How can a small helical protein fit a surface where greasy side chains, charged groups and bare backbone lie side by side? That is the problem posed by this site on a 4Fe-4S dicluster domain-containing protein from a Candidatus Bathyarchaeota archaeon. Every structure and binding effect described here is predicted by a model, and none has been measured.

Target sequence: MGGGFKPYVNIDRCKGCSICVDVCPVKIFKISTSPNSRGYYYTTIVGGGCVGCRLCEYMCPDFAVYVVEDNL

Starting minibinder, 89 residues: SMEKKMIIIMVKGFKKNVKYEKKEIKKLKDNPKRMKEAEKILKKIEKMVKEADKLAKEVVKTGDKKLMKKVMMMFEKIIMELHKLSDLL

The two are predicted to dock like this:
Amino acid sequence: MGGGFKPYVNIDRCKGCSICVDVCPVKIFKISTSPNSRGYYYTTIVGGGCVGCRLCEYMCPDFAVYVVEDNL
Amino acid sequence: SMEKKMIIIMVKGFKKNVKYEKKEIKKLKDNPKRMKEAEKILKKIEKMVKEADKLAKEVVKTGDKKLMKKVMMMFEKIIMELHKLSDLL
């Protein structure tokens, strides 16, 4: 039950390219409907079940999305 | 295979990233030295993505494991150059 991987988004870094939405195999990301303080629509997390592939982290051009392993 | 699917996804992602970064570089118009530096890095990235795309298609066709390792190494180099570009933006 516990353990696994959890995605996070630094909203202030995200500029809304949507690459993470496209590459996620479990489709847990969605672009926001309201902009951040810099005027960008940004990535939100709308689901669970991250599988730890880290594709979103690797491909984020803004270093806004990252994955953390739980149960340390 | 899952590995072939992941390579296809990564190439598509890098192509989208190149288009995205072209737009982001235009935001440096008030700093022409920095803009020129960023354009140089992006041009290098574009060449690497074109080569990786070519090799990725061959990996998908043949399943060649040595070629797959080469493509993955090219992806890491592309990521490193994207990090350098991000430092300018």

The target's helices present nonpolar I19, V23, L55, Y58 and M59 alongside acidic D22, while its loops supply K15, C17, P61, D62 and F63. The binder meets them with its first and third helices. Each trial makes one mutation in the running best, which at first is the starting design.

Q: What happens when G13I gives a glycine in the binder's first helix a branched side chain?

A: The design ranks about the same, so glycine stays. G13 only grazes target I19 and M59, whereas isoleucine rests against target I19, D22 and V23. The pose shifts, however: other contacts form, but the losses include the hydrogen bond from binder N17 to the target's M59 backbone. Gains and losses may cancel.

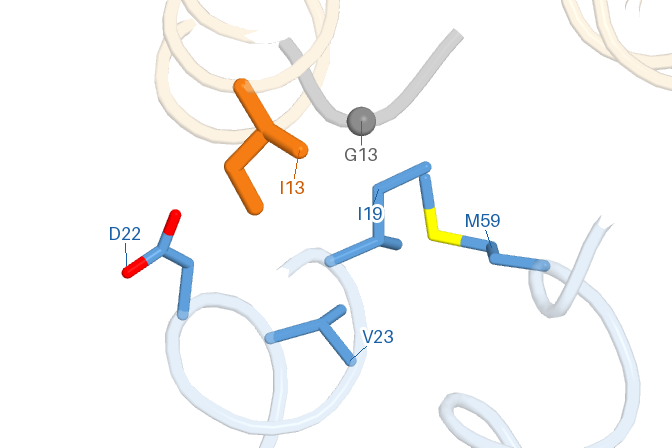
G13I near target I19, D22, V23 and M59, with the old residue gray, the new one orange and target residues blue. Each close-up shows one of several predicted models, with close polar atoms joined by dashes; some don't hold up in repeat predictions, and the text doesn't count them.

Q: How does H83I, in the third helix, fare?

A: Predicted affinity falls. Histidine lies against target F63, while the isoleucine variant cannot be placed with confidence. A flat ring may suit this aromatic neighbour better than a branched aliphatic group does.

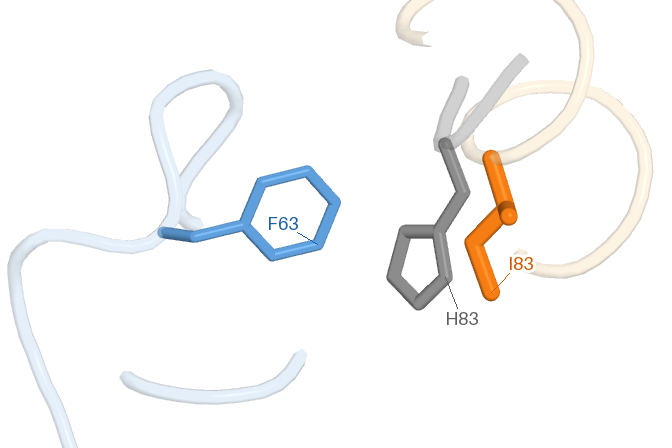
H83I beside target F63.

Q: What does an aromatic ring do early in the first helix, with I9F?

A: The variant ranks lower. Isoleucine contacts target V23, and phenylalanine keeps that contact while also reaching target P25. The contacts do not explain the drop, but they show that touching more of the target need not help.

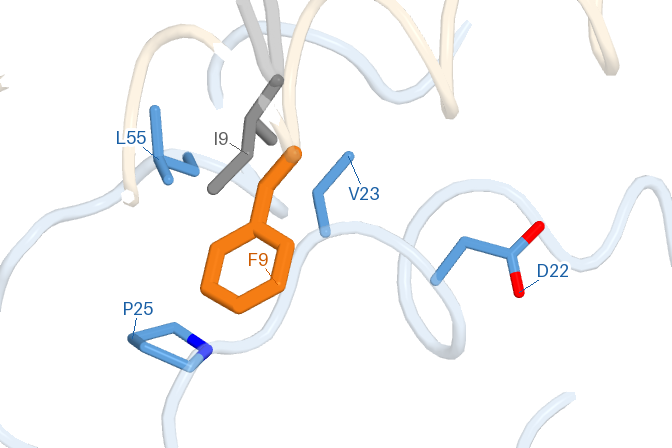
I9F among target D22, V23, P25 and L55.

Q: S86K puts a long, positive side chain near the end of the third helix. What follows?

A: Predicted affinity is essentially unchanged, and serine is kept. Serine hydrogen-bonds to the backbone of target P61 and touches target F63. Lysine bonds to the target's C60 backbone instead and lies along P61 and F63, while binder I79 meets target Y58. Exchanging one backbone partner for another looks like an even trade.

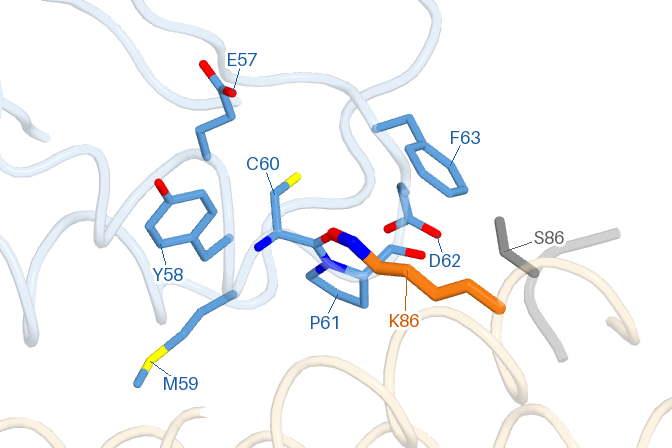
S86K with the target stretch from E57 to F63.

Q: What comes of reversing a charge in the first helix with K16E?

A: It ranks lower. Lysine leans on target I19 and forms a salt bridge with target D22; with glutamate, no reliable binding arrangement emerges. Repulsion between the new carboxylate and D22 is a plausible cause.

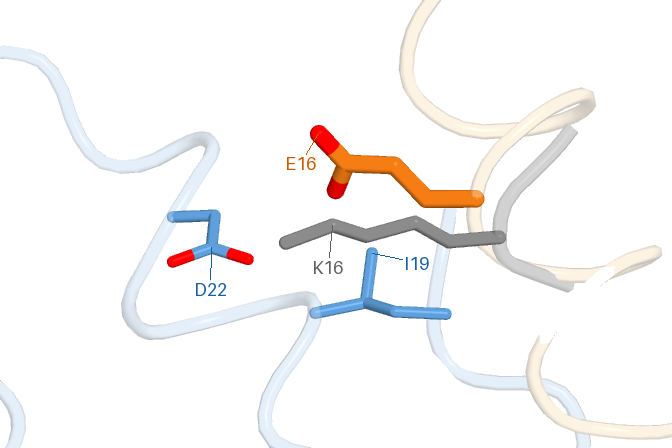
K16E next to target I19 and D22.

Q: What comes of removing that charge with K16L?

A: Predicted affinity rises, and this becomes the running best. Leucine gives up the salt bridge but sits against both target I19 and D22. Elsewhere, binder I9 reaches target L55 and binder I79 reaches target Y58. An exposed salt bridge competes with water, so nonpolar packing from a good helix former may be worth more here.

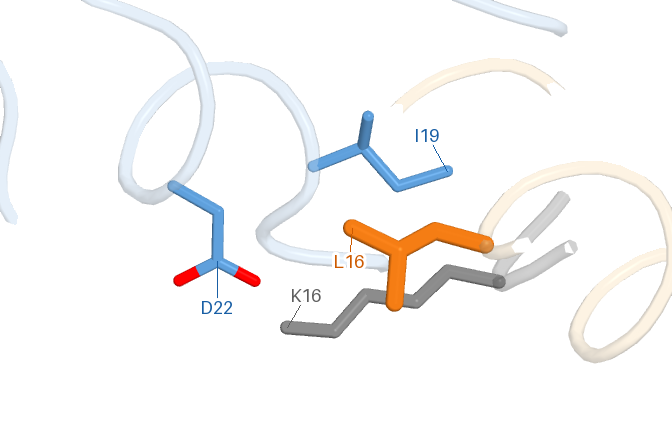
K16L next to target I19 and D22.

Q: E24D shortens an acidic side chain in the first helix by one carbon. How does the design respond?

A: Predicted affinity falls sharply. In the running best, E24 only brushes target K15, yet the aspartate variant has no dependable placement on the target. So light a contact hardly explains the size of the loss. Aspartate's shorter reach and weaker preference for helices may both contribute.

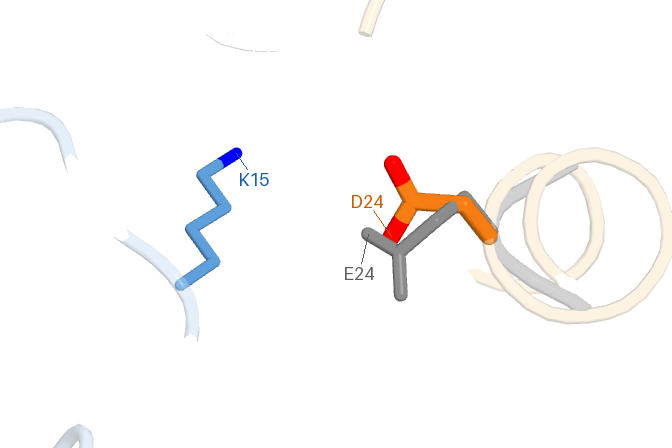
E24D, laid onto the earlier design's pose, with target K15.

Q: What is the effect of I41L, which exchanges one isomer for another in the second helix?

A: The design ranks higher, and L41 is carried forward with L16. Neither residue at position 41 keeps contact with the target. Elsewhere, though, binder Y20 gains a hydrogen bond to target D62, binder E24 a salt bridge with target K15, and binder H83 a hydrogen bond to the target's Y58 backbone. Leucine may adjust how the binder's helices settle together, and so how they present their side chains.

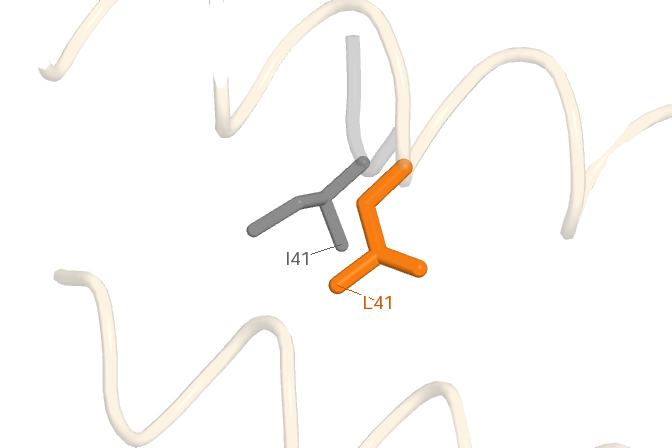
I41L, with no target residue close enough to be drawn.

Q: How does enlarging a ring in the first helix, with F14W, turn out?

A: It ranks far lower. Both rings rest on target M59, but with tryptophan binder E24 loses its salt bridge to target K15, and binder H83 its bond to the target's Y58 backbone. The bulkier indole may wedge the partners out of alignment.

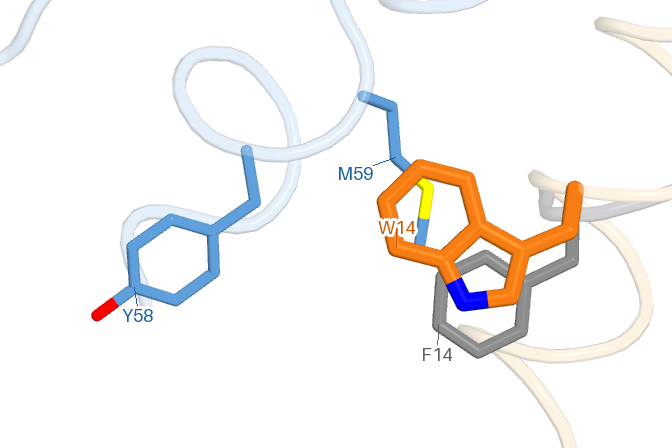
F14W beside target Y58 and M59.

Q: M10I swaps one hydrophobic residue for another a turn earlier. Where does it rank?

A: Lower than the running best. Methionine and isoleucine both touch target L55 and M59, so the contacts leave the result unexplained. Perhaps the flexible, unbranched methionine moulds more closely to this patch.

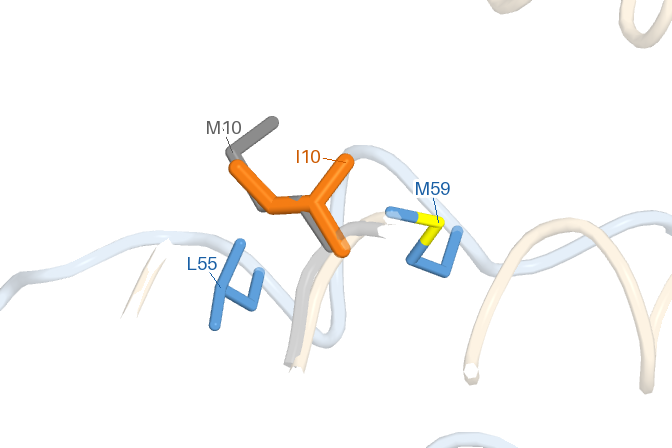
M10I beside target L55 and M59.

Q: What if position 24 becomes small and neutral, through E24S?

A: Predicted affinity falls. The glutamate's salt bridge with target K15 disappears, and serine finds no lasting partner. Binder Y20 and H83 also lose their hydrogen bonds, and binder S86 leaves target F63. Together with E24D, this suggests that glutamate offers a mix of reach, charge and helix preference that neither shorter residue matches.

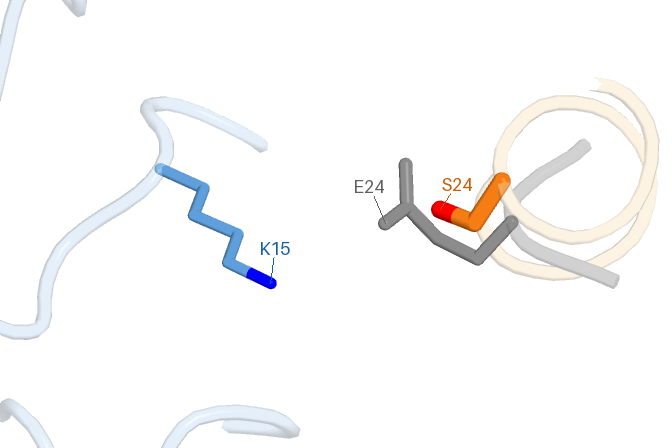
E24S with target K15.

Q: What does E21P do, placing proline within the first helix?

A: The variant ranks far lower. Glutamate only skims target P61, and proline has no stable target contact. Binder H83 loses its bond to the target's Y58 backbone, and binder S86 its contact with target F63. Proline lacks the amide hydrogen that a helix needs, so a distorted helix is the likely cause.

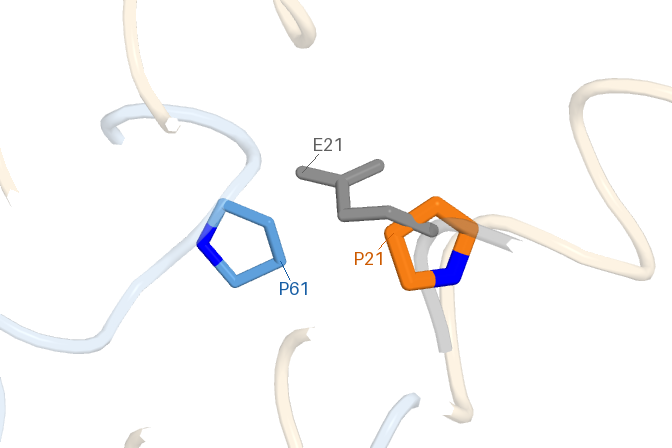
E21P near target P61.

Q: N17S trims a polar side chain in the middle of the first helix. With what result?

A: Predicted affinity falls steeply. Asparagine contacts target I19 and hydrogen-bonds to the backbone of target M59, whereas serine scarcely reaches either. Binder L16 also slips off target I19, and binder S86 off target F63. Serine can form hydrogen bonds too, but it appears too short to make this one.

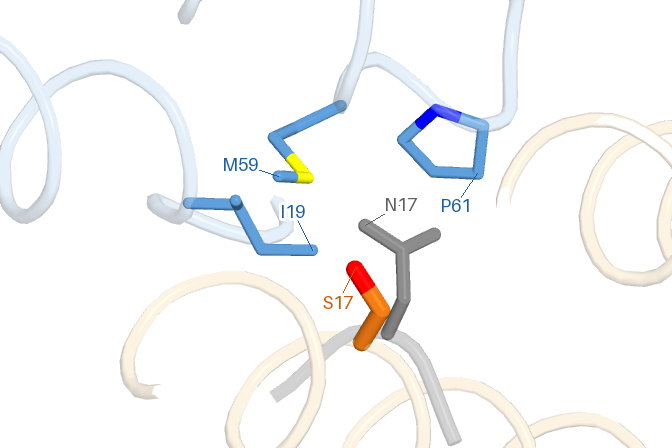
N17S among target I19, M59 and P61.

Q: How does a smaller hydrophobic residue serve at position 16, with L16V?

A: It ranks far lower. Leucine spans target I19 and D22, but with valine the model finds no convincing pose. Valine is shorter and branches right beside the backbone, so either reach or shape could be responsible.

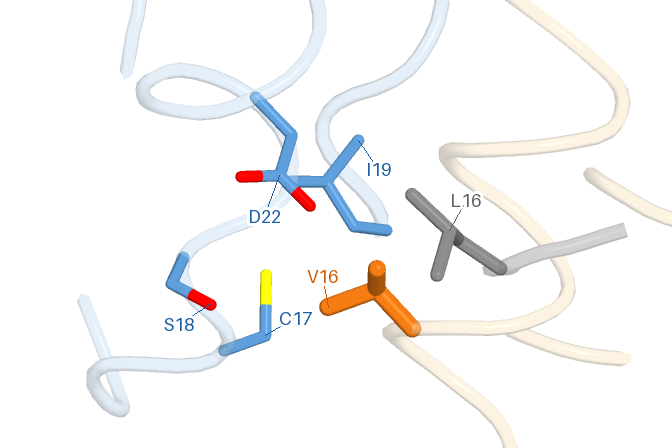
L16V with target C17, S18, I19 and D22.

Q: And L16I, which keeps leucine's size but moves its branch?

A: Predicted affinity again falls a long way. Leucine's contacts with target I19 and D22 give way to an uncertain pose, so hydrophobic bulk alone is not enough. Isoleucine and valine both branch at the beta carbon, unlike leucine and the original lysine, and that shape may suit neither the helix nor the surface opposite.

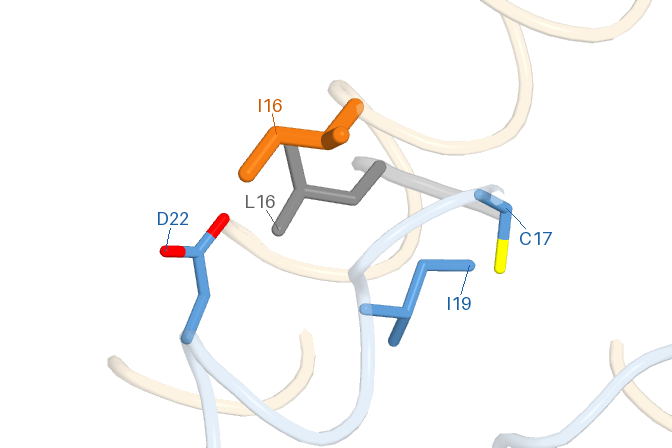
L16I with target C17, I19 and D22.

Q: What happens when Y20H puts a smaller ring in the first helix?

A: The design ranks lower. Tyrosine covers target C17 and P61 and hydrogen-bonds to target D62; histidine retains only C17. The binder shifts, its M10 meeting target Y58 and its S86 bonding to target D62. Meanwhile binder L16 leaves target I19, and binder N17 and E24 lose their polar links. Tyrosine's length and hydroxyl probably help hold the helix in register.

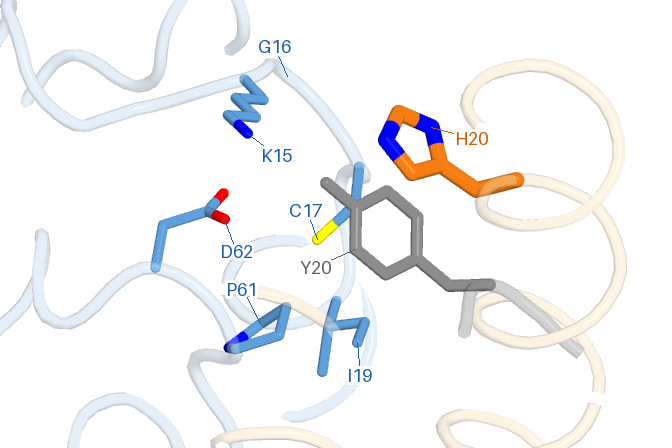
Y20H among target K15, C17, P61 and D62.

Q: I9E introduces a charge early in the first helix. How does it fare?

A: Predicted affinity falls markedly. Isoleucine sits on target V23, while glutamate lies against target L55 instead, and the polar links from binder Y20, E24 and H83 are lost. Taking a carboxylate out of water without giving it a partner is costly, which may be why this nonpolar patch disfavors it.

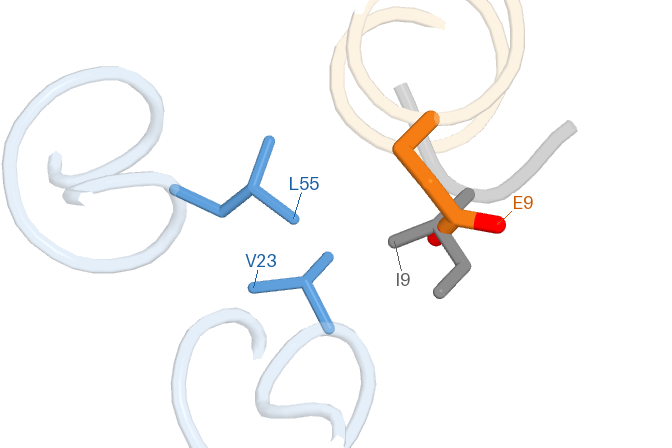
I9E near target V23 and L55.

Q: What does an acid do in the third helix, with S86D?

A: It ranks lower. Like serine, aspartate touches target P61 and F63, but the hydrogen bond to the P61 backbone is gone. Serine and lysine can donate a hydrogen bond to a backbone carbonyl and charged aspartate cannot, so a preference for a donor would fit all three.

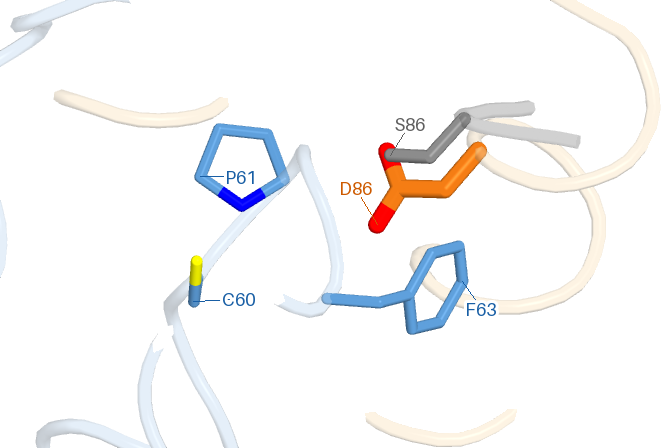
S86D beside target C60, P61 and F63.

Q: What is the result of E21H, which replaces an acid with an imidazole ring in the first helix?

A: Predicted affinity rises, making this the running best. Histidine, like glutamate, makes only glancing contact with target P61, so the contacts do not account for the gain. Removing a negative charge near the loop that carries target D62 is one possibility.

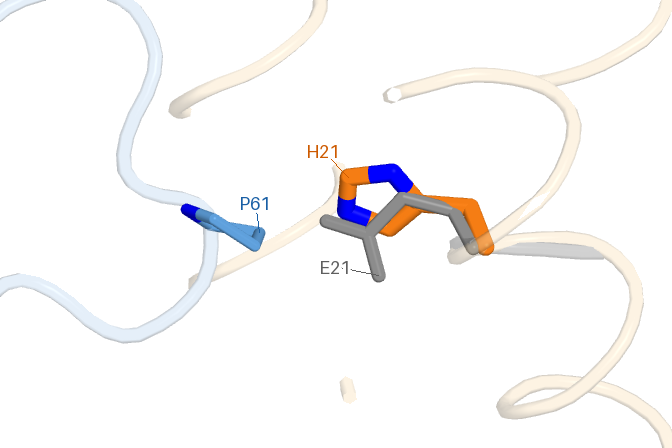
E21H near target P61.

The best design overall combines K16L, I41L and E21H. It ranks far higher than the start, and its interface is predicted with confidence.

Final sequence: SMEKKMIIIMVKGFKLNVKYHKKEIKKLKDNPKRMKEAEKLLKKIEKMVKEADKLAKEVVKTGDKKLMKKVMMMFEKIIMELHKLSDLL

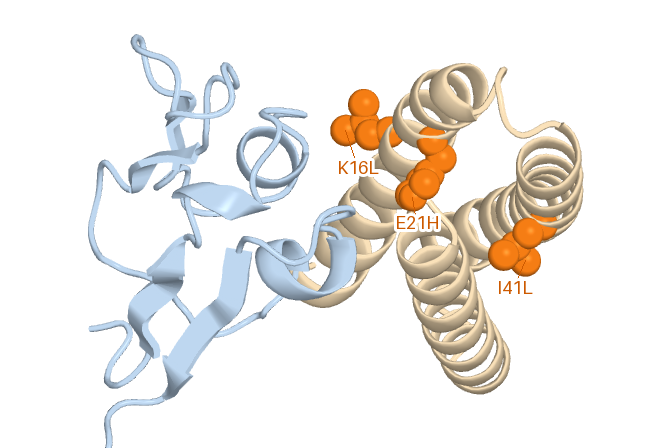
The whole final complex, with the target pale blue, the binder pale orange and the side chains that differ from the start as orange spheres.

For this target, the predictions favor a first helix with closely fitted nonpolar side chains: binder M6, I9, M10 and F14 over target V23, L55 and M59, and leucine at binder position 16 against target I19 and D22. Further along, they favor polar groups with enough reach: binder N17 to the target's M59 backbone, binder Y20 to target D62, and binder E24 to target K15. From the binder's third helix, I79 meets target Y58, while H83, S86 and D87 gather at target F63, with histidine preferred at 83 and apparently a hydrogen-bond donor at 86. Binder L41 and H21 help despite little or no direct contact.

The predictions argue against acids at binder positions 9, 16 and 86, beta-branched residues at 10, 16 and 83, bulkier side chains at 9 and 14, shorter ones at 17, 20 and 24, and proline at 21 within the main binding helix.